Biochemist: The target is a DUF3459 domain-containing protein from Mediterraneibacter: MKSAKRERKYRKRLDTILNFYKKLIQLRKKLPVIANGTIRFLDEESEGVIGYVRELEGTKLVVLCNLCEEENKVVWQSEWDSYELLLGNYSDGKVDGTLRPYECKVMRSI

The starting nanobody, numbered sequentially along its chain, is: QVQLVESGGGLVQAEGSLRLSCLVSGDEFRTYAVGWYRQAPGKQREFVARILSNGNILYADSVRGRFTISKDNSKKTLYLQMGSLQPEDTAVYYCRLASIDEYWGQGTQVTVSS

This is the structural model for those sequences.
């Protein structure tokens, strides 16, 4: 009973990751940095975390995704404290160095 | 669809004060950065103040110490308390919510007379 409810919770979050990437693909049409910018993957210590930076003409866009059901930490860069969250799959808008299960977020330099 | 409505603009004498409000429709208000920009006639729109998702507050150098940005999540309202106003603060002030889609209000005029 409780384990089936917990699995249903995680499946909803996996579906949210898919919707997140669909929105990110649509952003390509609006944001030249996604379409034409360089890409640099971040050197994250956690095996379940993917992070990368897109950059074009001084604009940086940081994507962080936790692909695991456990909470993971990212190597937080202090310049990200001033970035604007553009997209996240958790509704509370929390932006810090901790990624909750399946949490994905996109941040843009000012 | 997110909508933003500014209010509180008007005519005020130099050294005076005004408080701007921006009512935001939609739950995105709690999640994404919200802020104020302004545009004087013949000039480009410029950043004034911003509250980020993490709660960090940023001000343009020209208004630091004179303006205070705040928000009330329960009322979905963003505020700008403007003090020590000068004629160069005269502009249309715009409310902005910055998510995947960038949303702007229609603006409210602030005029500072000498």

Structural biologist: All structures and outcomes here are computed, not measured, with each effect judged by comparing predicted interfaces.

Biochemist: The first trial makes two substitutions in the binder's CDR1, Thr31Pro and Tyr32Ile. What happens?

Structural biologist: The pair is predicted to be severely damaging. Originally, Thr31 hydrogen-bonds to the target's Ser91 backbone and touches Gly93, while Tyr32 rests on the target's Leu85 and Leu86. Proline lacks a hydroxyl and isoleucine a broad ring, so either could be responsible, but the variant cannot be placed reliably. The starting design remains the baseline.

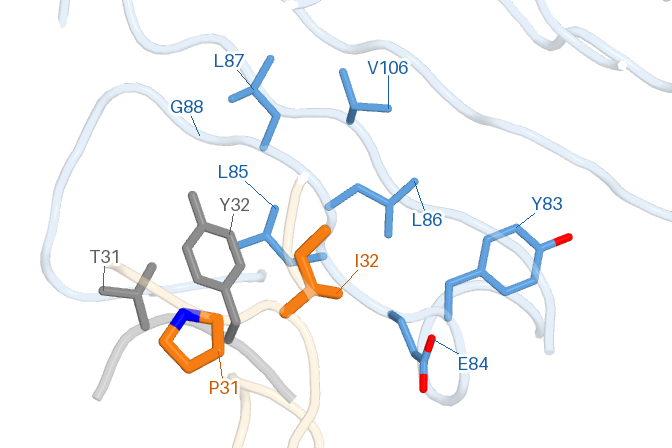
Thr31Pro and Tyr32Ile overlaid on the baseline pose near target Leu85 and Leu86, with old side chains gray, new ones orange and target residues blue. Only one of the repeated predictions is pictured each time, with dashes for its possible hydrogen bonds; some don't hold up in repeat predictions, and the text doesn't count them.

Biochemist: What about Leu52Phe, in CDR2?

Structural biologist: The modelled interface deteriorates sharply. Leu52 sits against the target's Ser82, and with phenylalanine no dependable binding arrangement emerges. A larger, rigid ring may fit poorly there, so leucine stays.

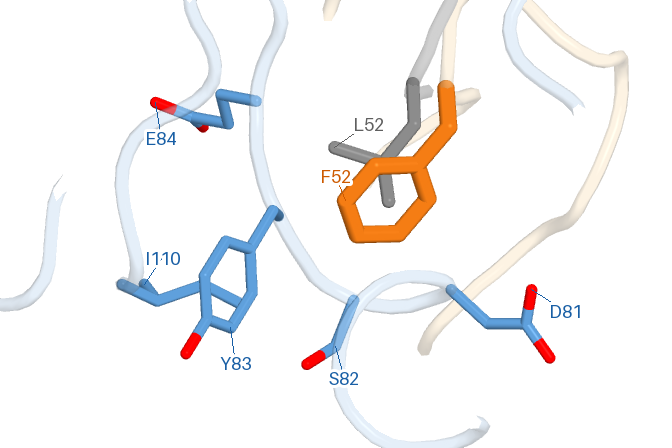
Leu52Phe beside target Ser82 and Glu84.

Biochemist: Suppose Leu58Phe in CDR2 is combined with Ile100Met in CDR3.

Structural biologist: That is predicted to stabilize the complex, and it becomes the baseline. Phe58 touches the target's Ser82, as leucine did. Met100 keeps isoleucine's contact with target Leu27 and its backbone hydrogen bond with Leu86, and also reaches the helical Lys23 and Gln26. The binder's Arg50 stops pressing against Glu84, and its Asn54 leaves Val95. Methionine's flexible reach is a plausible benefit, though neither substitution can be credited alone.

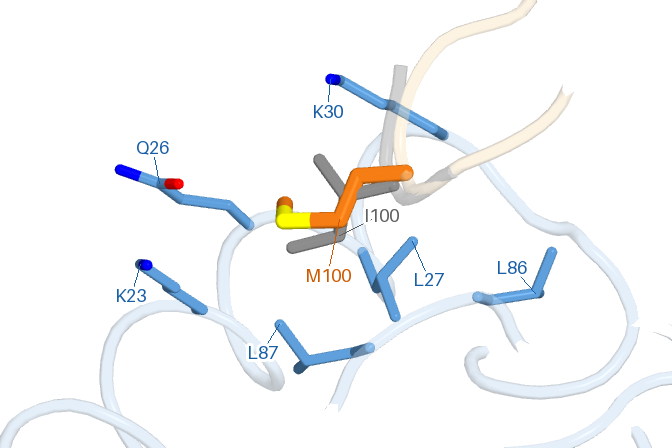
Ile100Met with target Lys23, Gln26, Leu27 and Leu86.

Biochemist: How does Arg50Lys fare in CDR2?

Structural biologist: It is predicted to be tolerated, with no clear gain, so the baseline keeps arginine. Lysine preserves the salt bridge to the target's Glu84 but gives up contact with Ile110. The binder's Leu52 also loses touch with Glu84, and its Glu102 loses a salt bridge to Arg108. Positive charge seems to matter more here than arginine's shape.

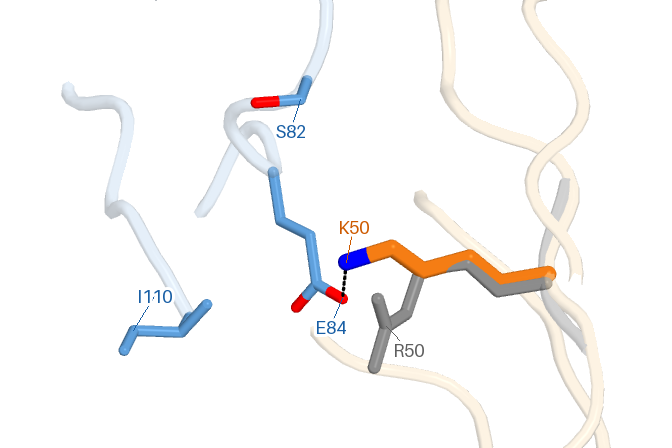
Arg50Lys near target Glu84 and Ile110.

Biochemist: And Ser99Tyr, in CDR3?

Structural biologist: The modelled interface improves, and Tyr99 joins the baseline. Serine only grazes the target's Leu85 and Leu86, and tyrosine just brushes Lys23, Leu86 and Leu87. The gains lie elsewhere: the binder's Tyr32 hydrogen-bonds to the Gly88 backbone, Thr31 settles against Ser91, and Ala98 meets Glu84. Salt bridges from binder Asp101 to Lys30 and Glu102 to Arg108 disappear. The ring may therefore act indirectly, by changing how the loops sit.

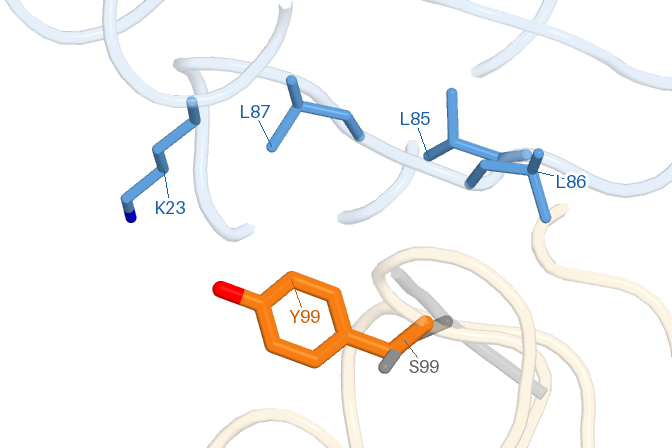
Ser99Tyr near target Lys23, Leu86 and Leu87.

Biochemist: What comes of Arg50Tyr together with Arg96Tyr in CDR3?

Structural biologist: They are predicted to destabilize the complex greatly and are dropped. Both arginines form salt bridges with the target's Glu84, and Arg50 also touches Ile110. Neutral tyrosines would remove the like-charge encounter between Arg96 and target Arg108, but also both bridges. That loss is a likely cause, although the variant's position is too uncertain to inspect.

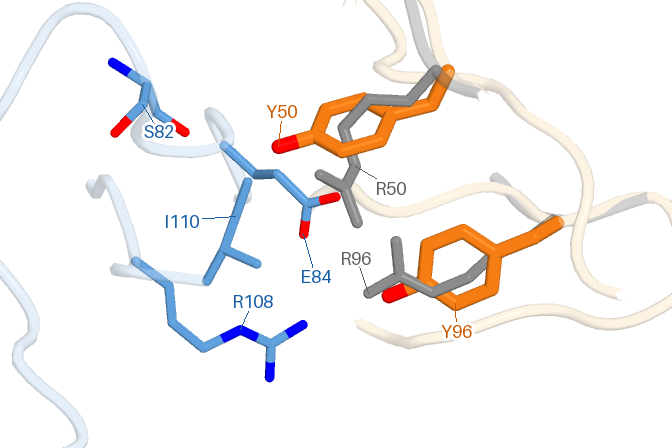
Arg50Tyr and Arg96Tyr overlaid on the baseline pose around target Glu84, Arg108 and Ile110.

Biochemist: What does Tyr32Trp do?

Structural biologist: The modelled interface deteriorates badly, so tyrosine stays. Tyr32 lies across the target's Leu85, Leu86 and Leu87 and hydrogen-bonds to the Gly88 backbone. Tryptophan is bulkier and has no hydroxyl, and it yields no trustworthy placement. Aromatic character alone appears insufficient.

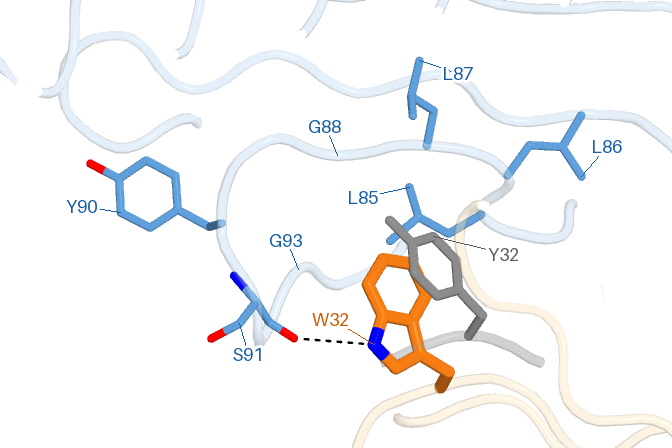
Tyr32Trp beside target Leu85, Leu86, Leu87 and Gly88.

Biochemist: Now Arg50Lys is paired with Tyr99His.

Structural biologist: This is predicted to be damaging, and the baseline stands. Lys50 again keeps the Glu84 bridge and loses Ile110, while His99 skims only the target's Leu86. The binder's Asp101 and Glu102 regain their salt bridges, and Ser53 trades Leu85 for Val95, but Tyr32 loses its bond to Gly88 and Ala33 leaves Glu84. Since lysine alone was tolerated earlier, suspicion falls on histidine.

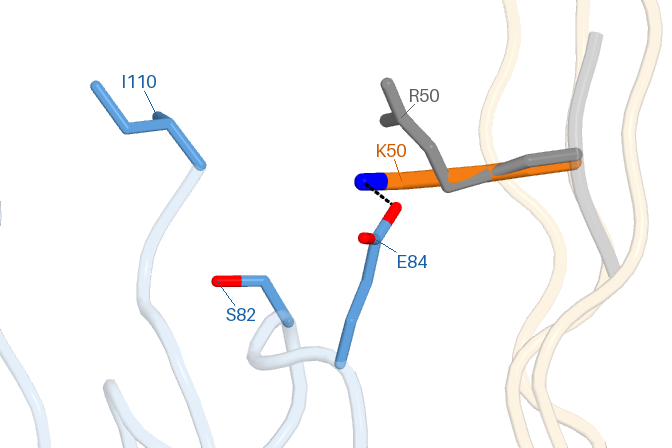
Arg50Lys with target Ser82, Glu84 and Ile110.

Biochemist: How about Tyr99Thr with Met100Ile?

Structural biologist: A large deterioration of the modelled interface rules them out. Thr99 has only a glancing contact with the target's Leu86. Ile100 touches Leu27, Leu86 and Leu87, but lacks Met100's reach to Lys23 and its backbone hydrogen bonds with Lys30 and Leu86. The three contacts that arrived with Tyr99 vanish too. Binder Asp101 recovers its bridge to Lys30, apparently too little to compensate.

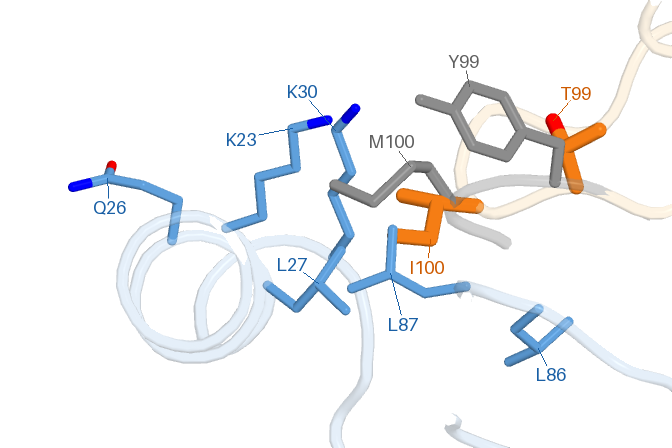
Tyr99Thr and Met100Ile near target Lys23, Leu27, Lys30 and Leu86.

Biochemist: What is the result of Thr31Phe plus Arg50Gln?

Structural biologist: The combination is predicted to be highly damaging and is not kept. Phenylalanine cannot reproduce a hydroxyl's bond to the target's Ser91 backbone, and neutral glutamine cannot form Arg50's salt bridge to Glu84. With no credible docking for the variant, I cannot say which matters more.

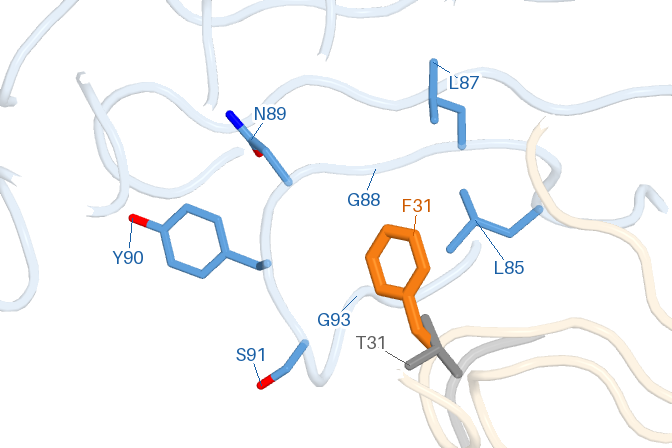
Thr31Phe near target Tyr90, Ser91 and Gly93.

Biochemist: And Tyr32Gly with Ala98Ser, in CDR1 and CDR3?

Structural biologist: These are predicted to destabilize the complex, leaving the baseline unchanged. Ala98 simply touches the target's Glu84, whereas serine hydrogen-bonds to both Glu84 and Arg108. Glycine, however, holds none of Tyr32's contacts with the leucines or Gly88. Despite some new contacts elsewhere, binder Thr31 loses its bond to Ser91, Met100 its bond to Lys30, and Asp101 its contact with Leu31. Removing the ring probably outweighs whatever serine offers.

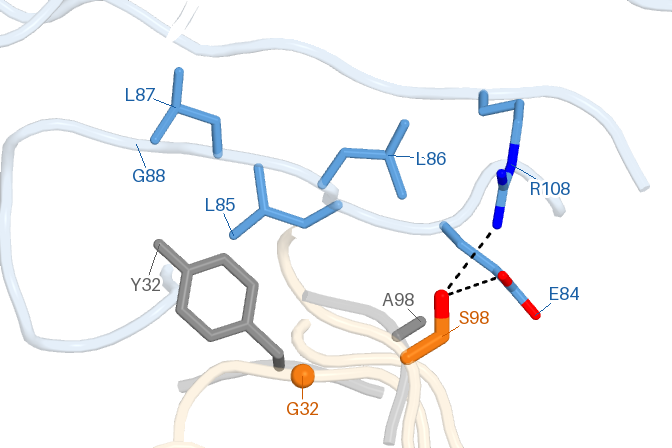
Tyr32Gly and Ala98Ser along target Glu84 to Gly88, with Arg108.

Biochemist: What follows from Thr31Ser and Arg96Ile?

Structural biologist: The modelled interface deteriorates severely, and both are discarded. Serine retains a hydroxyl that could bond to the target's Ser91, as Thr31 does, while isoleucine cannot replace Arg96's salt bridge to Glu84. That makes the lost charge the likelier cause, but the variant has no reliable placement to support the inference.

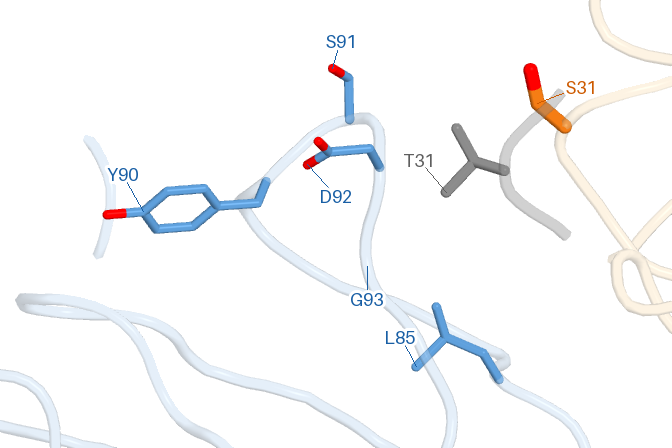
Thr31Ser beside target Ser91, Asp92 and Gly93.

Biochemist: Take Leu52Phe again, with its neighbour changed by Ser53Met.

Structural biologist: The pair is predicted to be very damaging, so the baseline holds. Phe52 touches the target's Glu84 and Ile110 as well as leucine's partner, Ser82. Yet Met53 keeps only Gly93, losing serine's contact with Leu85, while binder Ala33 leaves Glu84 and Phe58 leaves Ser82. Extra bulk may displace neighbouring residues, consistent with Leu52Phe faring poorly alone.

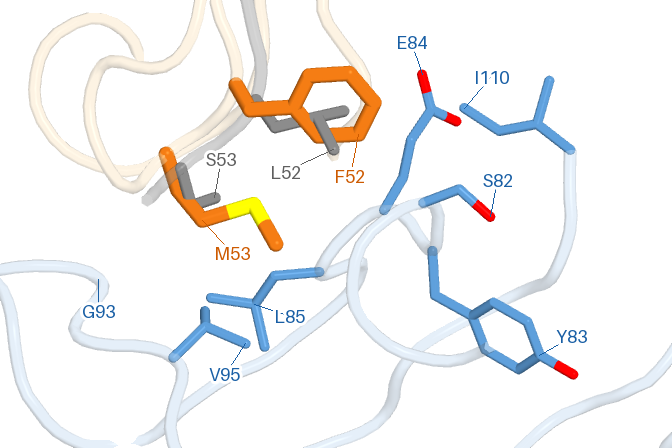
Leu52Phe and Ser53Met near target Ser82, Glu84, Leu85 and Gly93.

Biochemist: How does Asp101Phe, in CDR3, turn out?

Structural biologist: It is predicted to destabilize the complex markedly, and aspartate stays. In the baseline, Asp101 touches the target's Leu31 and holds Arg108 through a salt bridge and a backbone hydrogen bond. Phenylalanine instead lies against Gln26 and Lys30. Binder Glu102 takes over the bridge to Arg108 but comes near the like-charged Glu84, and Met100 loses its bond to Lys30. This basic patch seems to prefer an acidic partner at 101.

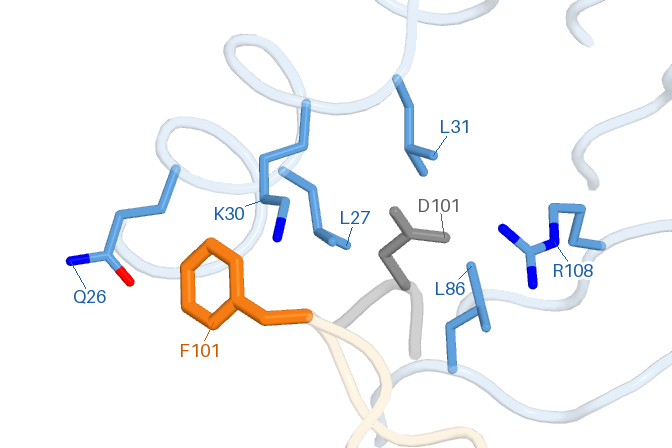
Asp101Phe among target Gln26, Lys30, Leu31 and Arg108.

Biochemist: What about Arg50Lys alone, now that Tyr99 is present?

Structural biologist: The modelled interface is essentially unchanged, and arginine is retained. Lysine keeps the salt bridge and nestles against the target's Glu84 in place of Ile110. This strengthens the inference that histidine caused the decline when Arg50Lys accompanied Tyr99His.

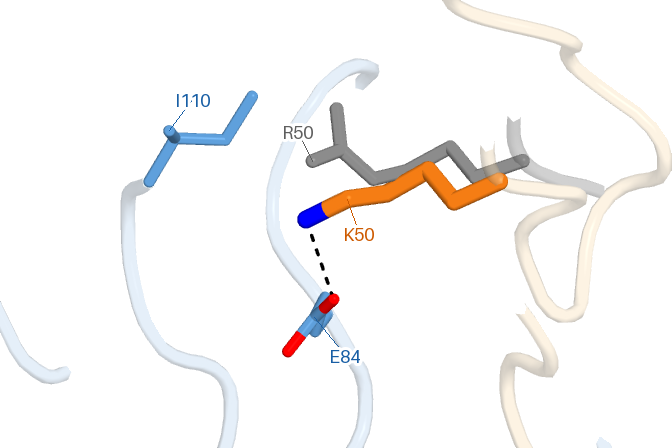
Arg50Lys between target Glu84 and Ile110.

Biochemist: And Arg30Ser, in CDR1?

Structural biologist: That is predicted to be strongly damaging and is not adopted. Arg30 has no persistent contact with the target, yet the serine variant cannot be positioned with any certainty. The contacts do not explain this result.

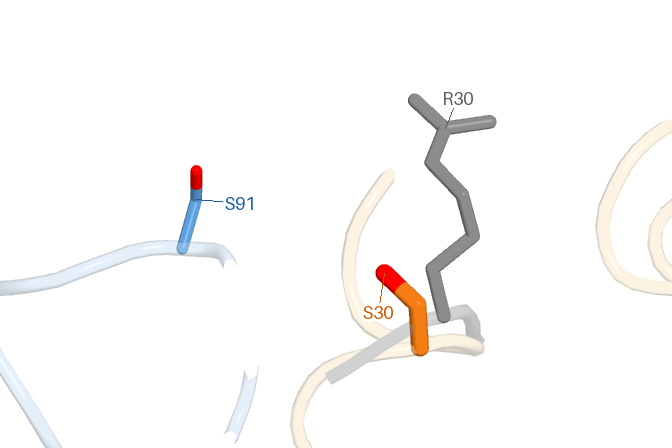
Arg30Ser overlaid on the baseline pose near target Ser91.

Biochemist: Which design is best overall?

Structural biologist: The baseline carrying Leu58Phe, Ser99Tyr and Ile100Met. Its modelled interface is greatly improved over the start and is predicted with confidence. Its sequence is: QVQLVESGGGLVQAEGSLRLSCLVSGDEFRTYAVGWYRQAPGKQREFVARILSNGNIFYADSVRGRFTISKDNSKKTLYLQMGSLQPEDTAVYYCRLAYMDEYWGQGTQVTVSS

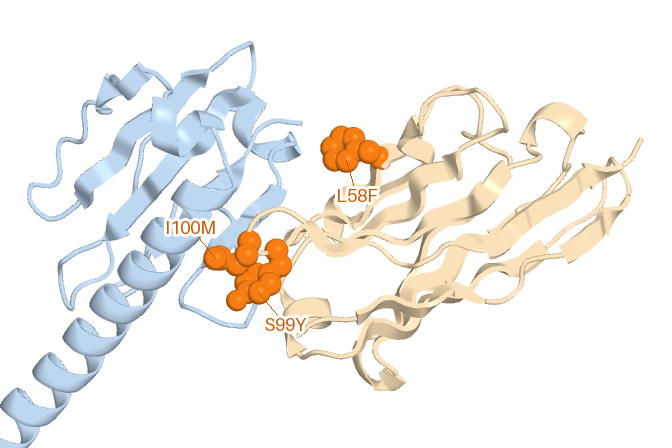
The final complex, with the target pale blue, the binder pale orange and side chains that differ from the start as orange spheres.

Biochemist: So what does this target want from a binder?

Structural biologist: The predictions favor a binder that covers the target's strand from Glu84 to Gly88. Glu84 is best met by positive charges: arginine or lysine at binder position 50 and, probably, arginine at 96. The strand's leucines suit Tyr32, which combines a flat ring with a hydrogen bond to Gly88. Beside it, Thr31 bonds to the target's Ser91.

In CDR3, they favor flexible, hydrophobic Met100, reaching the target's helix while its backbone pairs with Leu86, and acidic Asp101 facing Arg108. Tyrosine is preferred at 99 despite little direct contact. In CDR2, Leu52 and Phe58 cover the target's Ser82, although Phe58's own contribution is unresolved.

The predictions argue against neutralizing the charges around Glu84 and Arg108, enlarging or shrinking Tyr32, and adding bulk at 52. They also favor keeping Arg30, a reminder that a binder residue can matter without steadily touching the target.